# Side-chain replacements in a minibinder against OB1458

The target was the uncharacterized N-acetyltransferase OB1458 from Oceanobacillus iheyensis.

Target sequence: MENVKVENLLINYKTLEKFKRFREYGNQELTMMEDLENNIIENDSKSPFYGIYFGNNLIARMSLYEVSKQYDYYFEPSQDYLTLWKLEVLPDYQNKGYGEVLVNFAKSFELPIKTNPRINSHGFWEKMGFIKAHYEMERDLGENPLIWLPEGVKEKDMKS

Starting minibinder sequence: SERFTLDAGLNAVERLAERQREEPGGEEFVRRARRELDSLRELSRRMSEEDKERGAREILEYGRAAQARPARAEKFVEKAIAAIQEILSQ

All structures and binding outcomes described here were computed, not measured.

## Step 1: A65R

After A65R, the predicted affinity was lower than that of the starting design, which remained the current lead. The binder's A65, in helix 3, had rested against target L30, and the variant could not be placed reliably. A long, charged side chain probably fitted poorly where a methyl group had met a leucine.

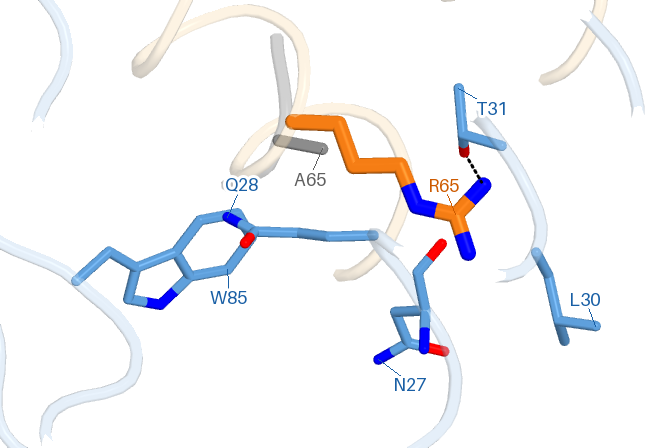
A65R near target Q28, L30 and W85, with the old side chain gray, the new one orange and target residues blue. Here and below, any dashes link polar atoms that lie close in one sampled model; the text follows the consensus of the predictions, so the two can differ.

## Step 2: R64I/A71R

Once R64I/A71R was introduced, the modelled interaction weakened. In the current lead, R64 of helix 3 lay against target W85 and E143, while loop residue A71 only grazed target Y71. No dependable binding arrangement emerged. Removing a positive charge beside a glutamate may have mattered, but either replacement could have been responsible.

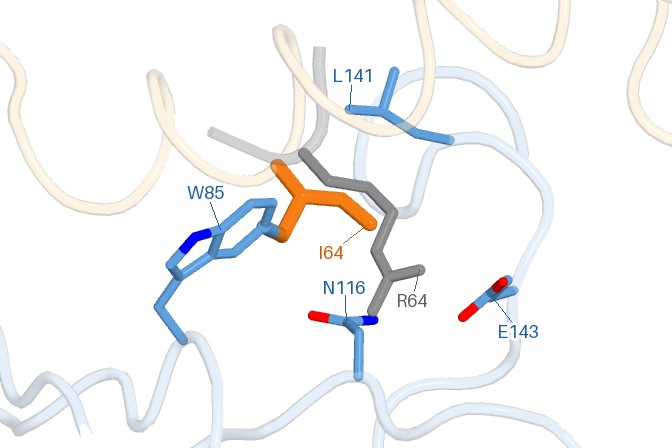
R64I with target W85, N116, L141 and E143.

## Step 3: R64W/R72L

The next pair, R64W/R72L, hurt predicted binding. It removed the binder's arginine beside target W85 and E143, along with the loop arginine that formed a salt bridge with target E42. The new contacts were uncertain, though hydrophobic side chains would plausibly be poor partners for those acidic groups.

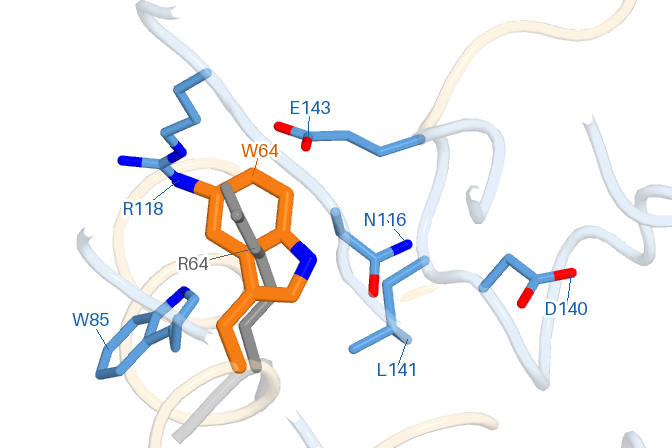
R64W among target W85, N116, D140, L141 and E143.

## Step 4: R19F/P70L

Variant R19F/P70L was predicted to be affinity-lowering. The binder's R19, in helix 1, had contacted target Y73, and its loop residue P70 had nestled against target V67 and Y71. The variant's position on the target was unresolved. Leucine is hydrophobic but lacks proline's backbone restraint, so a looser loop was one possible cause.

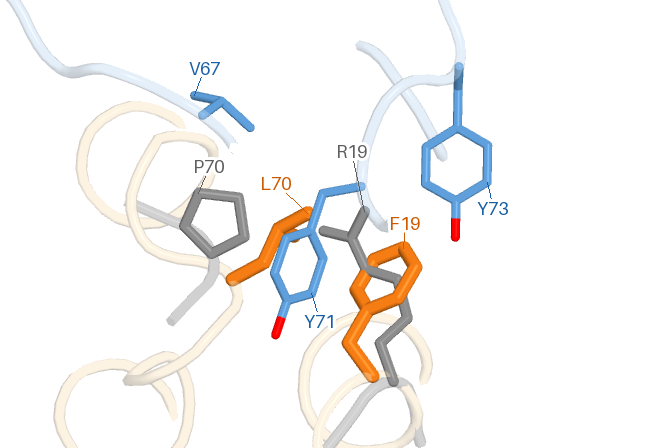
R19F/P70L laid onto the earlier design's pose, with target V67, Y71 and Y73.

## Step 5: R72P

The R72P variant lost predicted affinity. Proline could not reproduce the salt bridge from binder R72 to target E42, and it might also have distorted the loop. Without a trustworthy model of the complex, the effects of charge and backbone shape could not be separated.

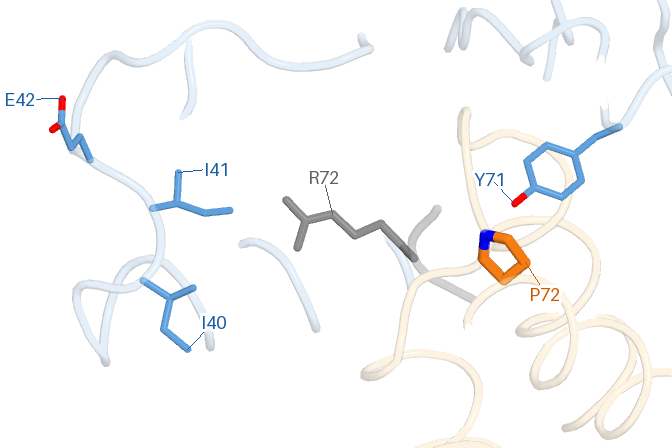
R72P beside target I40, I41, E42 and Y71.

## Step 6: R19M/P70M

After R19M/P70M, the computed affinity was lower. Flexible methionines replaced the arginine on target Y73 and the proline on target V67 and Y71, leaving the binder with no clear placement. The result echoed step 4, but because the same positions again changed together, it did not reveal which was sensitive.

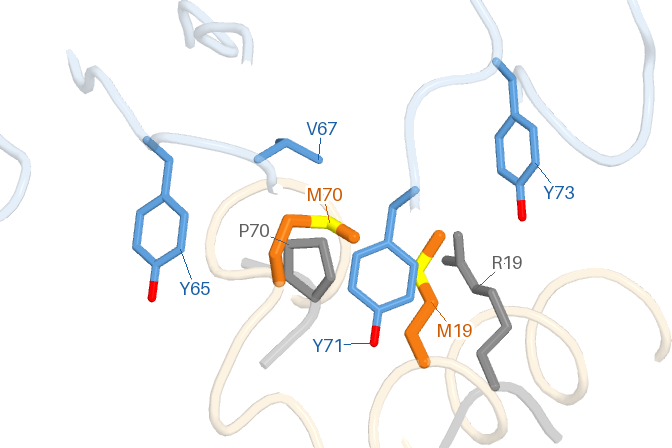
R19M/P70M with target Y65, V67, Y71 and Y73.

## Step 7: L16G/R19V

With L16G/R19V in place, the predicted interaction weakened. Binder L16 had made no consistent target contact, whereas R19 had touched target Y73, and the variant's contacts could not be established. Glycine and valine both favor helices less than the residues they replaced, so helix 1 may have become less stable.

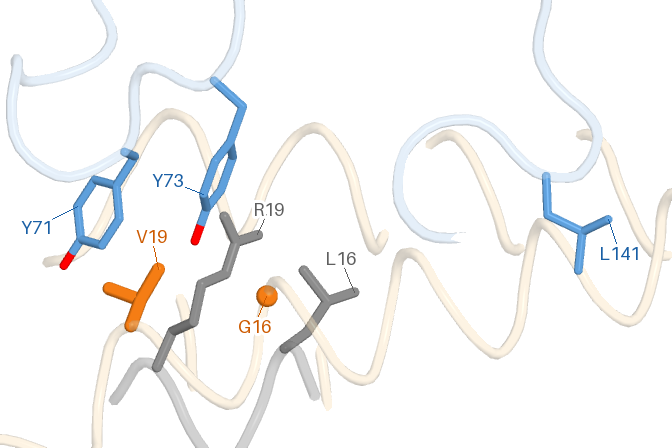
L16G/R19V with target Y71, Y73 and L141.

## Step 8: A8H

The single replacement A8H helped predicted binding and was carried forward. The alanine in helix 1 had no stable partner on the target, but histidine reached target M137 and E138. Nearby, binder N11 began to pack against and hydrogen-bond with the same glutamate.

The larger, polar ring probably extended the interface enough to outweigh losses elsewhere: binder E23, A68 and R69 gave up contacts with target Y71, W85 and D35, respectively.

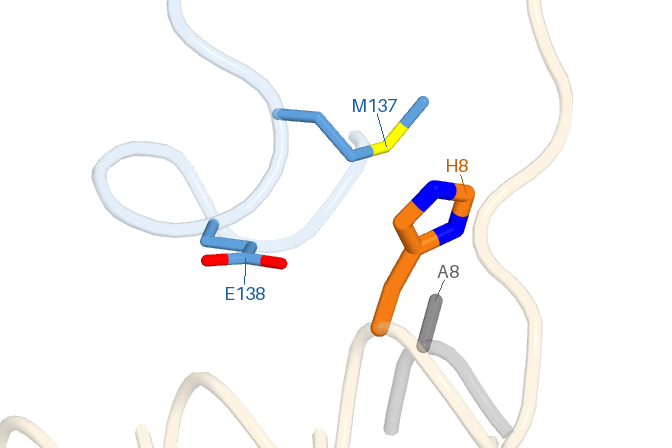
A8H beside target M137 and E138.

## Step 9: A68F/F76K

Variant A68F/F76K was computed to be affinity-lowering relative to the current lead, which now carried H8. There, binder A68 in helix 3 met target Y65, and F76 in helix 4 met target T31. The variant had no well-defined bound position. Crowding at position 68 or loss of the aromatic ring at 76 could each have contributed.

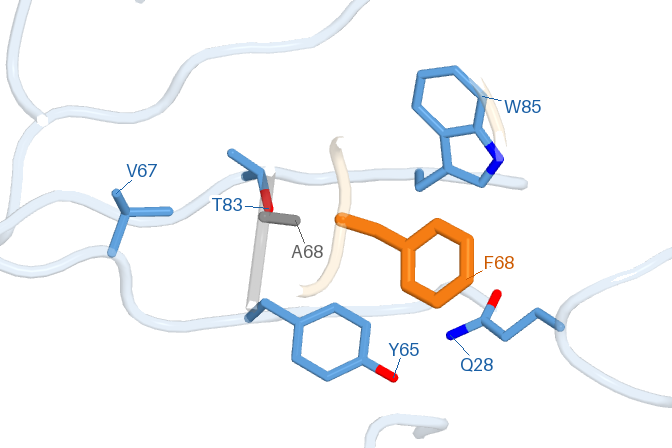
A68F among target Y65, V67, T83 and W85.

## Step 10: L60I/F76Y

The L60I/F76Y variant gained a great deal of predicted affinity and became the current lead. In helix 3, binder L60 had skimmed target L141 and E143, and isoleucine skimmed only L141. Binder Y76 lost the phenylalanine's contact with target T31 and found no lasting substitute.

These local contacts did not explain so large a gain. Elsewhere, binder E23 recovered its hydrogen bond to target Y71 and binder R64 reached target N116, while binder R72 lost a salt bridge to target D35. The pair may have adjusted how the helices sat, and neither replacement could be credited alone.

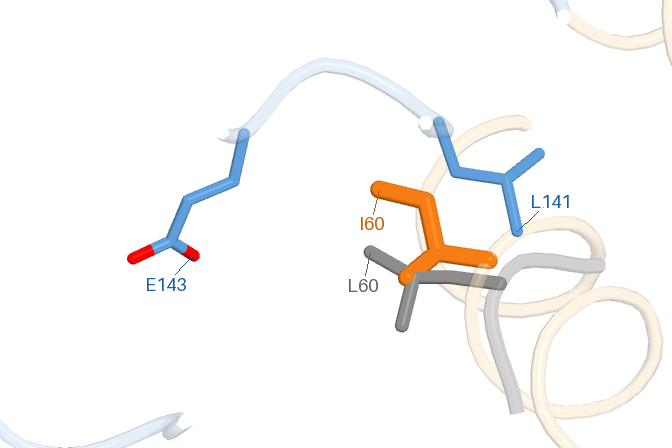
L60I near target L141 and E143.

## Step 11: R69L/P70I

After R69L/P70I, the predicted affinity was far lower. In the binder's loop, L69 kept the arginine's contact with target Y65 and added Q28, while I70 kept the proline's contact with target Y71 but lost V67. Binder R19 also left target Y73, and binder E23 lost its hydrogen bond to target Y71.

New contacts, including a hydrogen bond from binder Q67 to target K114, did not compensate. As in steps 4 and 6, losing proline may have unsettled the loop, though it was never replaced alone.

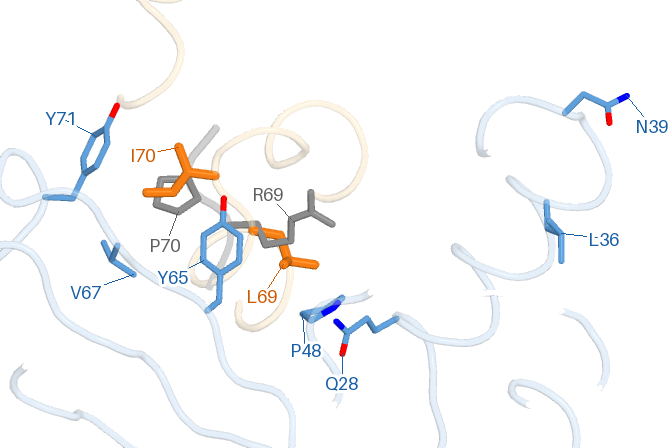
R69L/P70I with target Q28, Y65, V67 and Y71.

## Step 12: N11M

Once N11M was introduced, the modelled interaction weakened. Methionine in helix 1 still lay against target E138 but could not supply the asparagine's hydrogen bond, and binder H8 lost its contact with that glutamate. This isolated change suggested that the site needed a hydrogen-bond donor as well as packing.

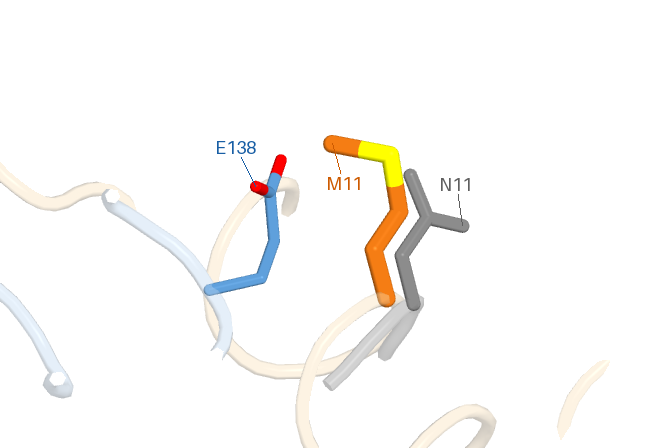
N11M beside target E138.

## Step 13: E61R/A68R

The pair E61R/A68R left predicted binding about the same and was not kept. In helix 3, binder E61 had formed a salt bridge with target R118; arginine instead paired with target E34 and lay along E29 and L30. Binder R68 retained the alanine's contacts with target Y65 and T83, adding W85 and a salt bridge to E29.

The binder shifted, however. Its R64 traded target W85 and N116 for E29 and the L141 backbone, and its R15 lost a salt bridge to target E138. Gains and losses apparently cancelled.

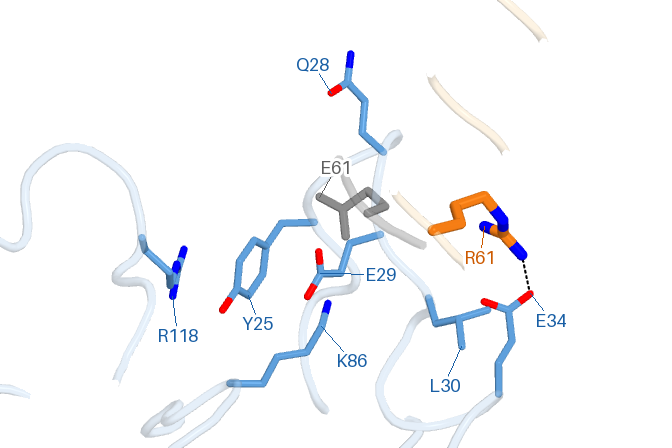
E61R among target Q28, E29, L30, E34 and R118.

## Step 14: R19Q

Variant R19Q was predicted to be roughly affinity-preserving, and the current lead stayed unchanged. Glutamine packed against target Y71 and Y73 as arginine had, and added a hydrogen bond to Y73. Binder R15 meanwhile lost its salt bridges to target E136 and E138. Position 19 thus seemed not to require a positive charge.

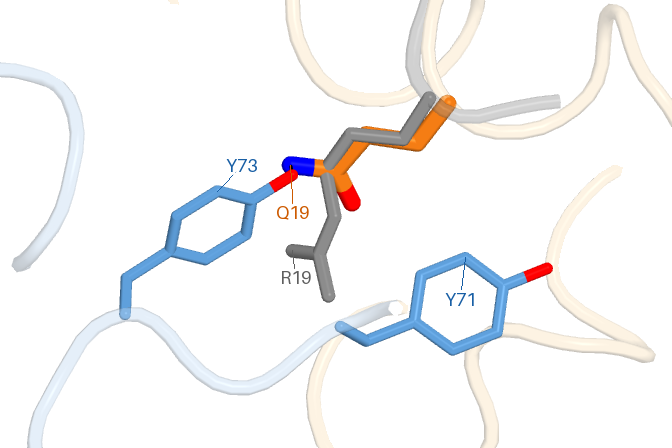
R19Q beside target Y71 and Y73.

## Step 15: I60V/E61R

The I60V/E61R variant gained predicted affinity, and both replacements were carried forward. Binder V60 remained peripheral, brushing target Q28 and L141. Binder R61 exchanged the glutamate's salt bridge to target R118 for one to E34, packed along target Q28, E29 and L30, and made a backbone-to-backbone hydrogen bond with Q28.

Binder R69 also gained salt bridges to target D35 and D44, although some contacts disappeared, including that of binder R64 with target W85. Arginine's reach and charge plausibly suited this acidic region, but step 13 cautioned that any benefit depended on the accompanying replacement.

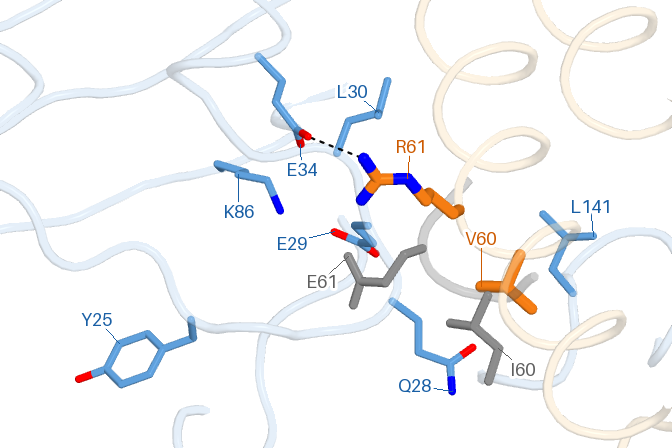
I60V/E61R with target Q28, E29, L30, E34 and L141.

## Step 16: E23Y/G63V

After E23Y/G63V, the computed affinity was much lower. The binder's loop residue E23 had hydrogen-bonded to target Q70 and Y71, and tyrosine kept only the Y71 bond. In helix 3, V63 pressed against target L141, which glycine had scarcely reached, while binder R61 lost target L30. The missing polar contact or added bulk could have been costly, despite the extra packing.

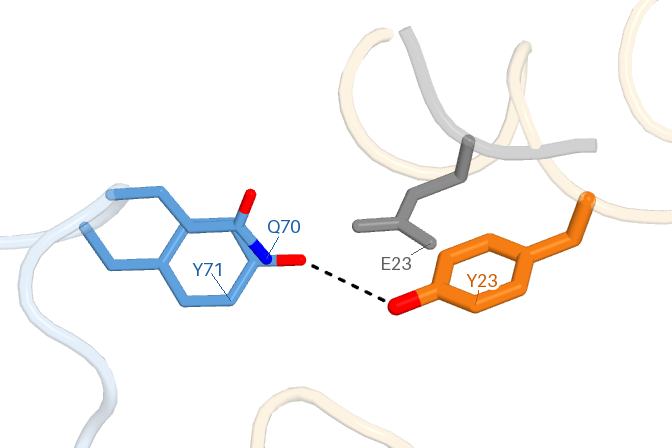
E23Y beside target Q70 and Y71.

## Step 17: F4Q/R69Q

With F4Q/R69Q introduced, the predicted interaction weakened sharply. The binder's loop residue F4 had covered target M137, L141 and G142, whereas glutamine reached only M137 and L141. Binder Q69 stayed on target Y65 but lost the arginine's salt bridges to D35 and D44. Poorer hydrophobic packing and lost charge pairing were both plausible causes.

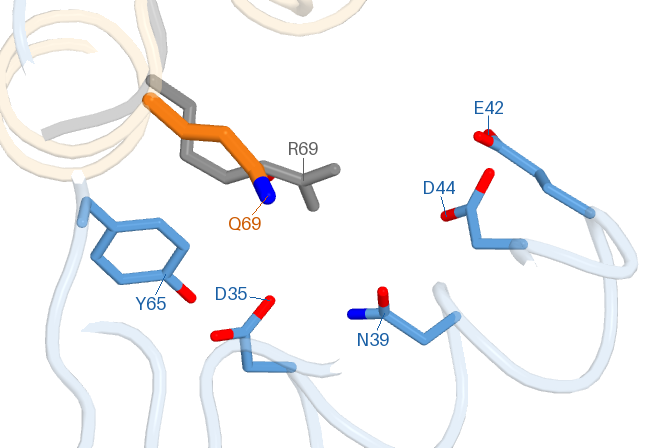
R69Q among target D35, N39, E42, D44 and Y65.

## Step 18: R19F/V60T

The pair R19F/V60T made little difference to predicted binding and was not kept. Binder F19 touched target Y71 as well as the arginine's partner Y73, and binder T60 stayed as marginal to target Q28 and L141 as valine had been. Tolerance of phenylalanine here pointed toward P70L as the problem in step 4, although the surrounding sequence differed.

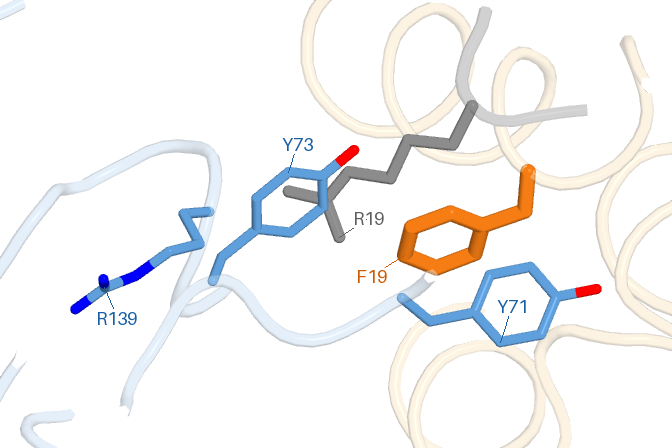
R19F with target Y71, Y73 and R139.

## The final design and what the target wanted

The best design overall came from step 15. It differed from the start by A8H/L60V/E61R/F76Y, was predicted to bind far better, and had a confidently modelled interface.

Final sequence: SERFTLDHGLNAVERLAERQREEPGGEEFVRRARRELDSLRELSRRMSEEDKERGAREIVRYGRAAQARPARAEKYVEKAIAAIQEILSQ

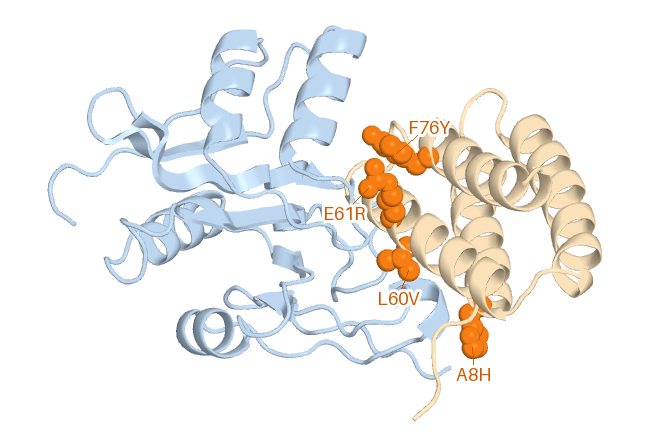
The final complex, with the target pale blue, the binder pale orange and side chains that differ from the start as orange spheres.

Around target M137, E138 and L141, the predictions favored hydrophobic packing bordered by polar partners. The binder supplied an aromatic F4, a histidine at 8, a hydrogen-bonding N11 and a positively charged R15. Positions 8 and 11 had the cleanest evidence, since each was changed alone.

Across the target's acidic surface, the predictions favored long, positive side chains: binder R61 toward target E34, R64 toward E29 and E143, R69 toward D35 and D44, and R72 toward E42 and D44. Near target V67, Y71 and W85, they favored compact binder residues, A65, A68 and P70, with binder E23 hydrogen-bonding to target Q70 and Y71. Much of this rested on paired replacements, as did the preference for a beta-branched residue at 60 and tyrosine at 76. Binder position 19 was more permissive, accepting arginine, glutamine or phenylalanine.

The predictions argued against arginine at binder position 65, proline at 72 and methionine at 11. More tentatively, they disfavored replacing F4 or P70, neutralizing R64 or R69, putting glycine at 16, or combining tyrosine at 23 with valine at 63.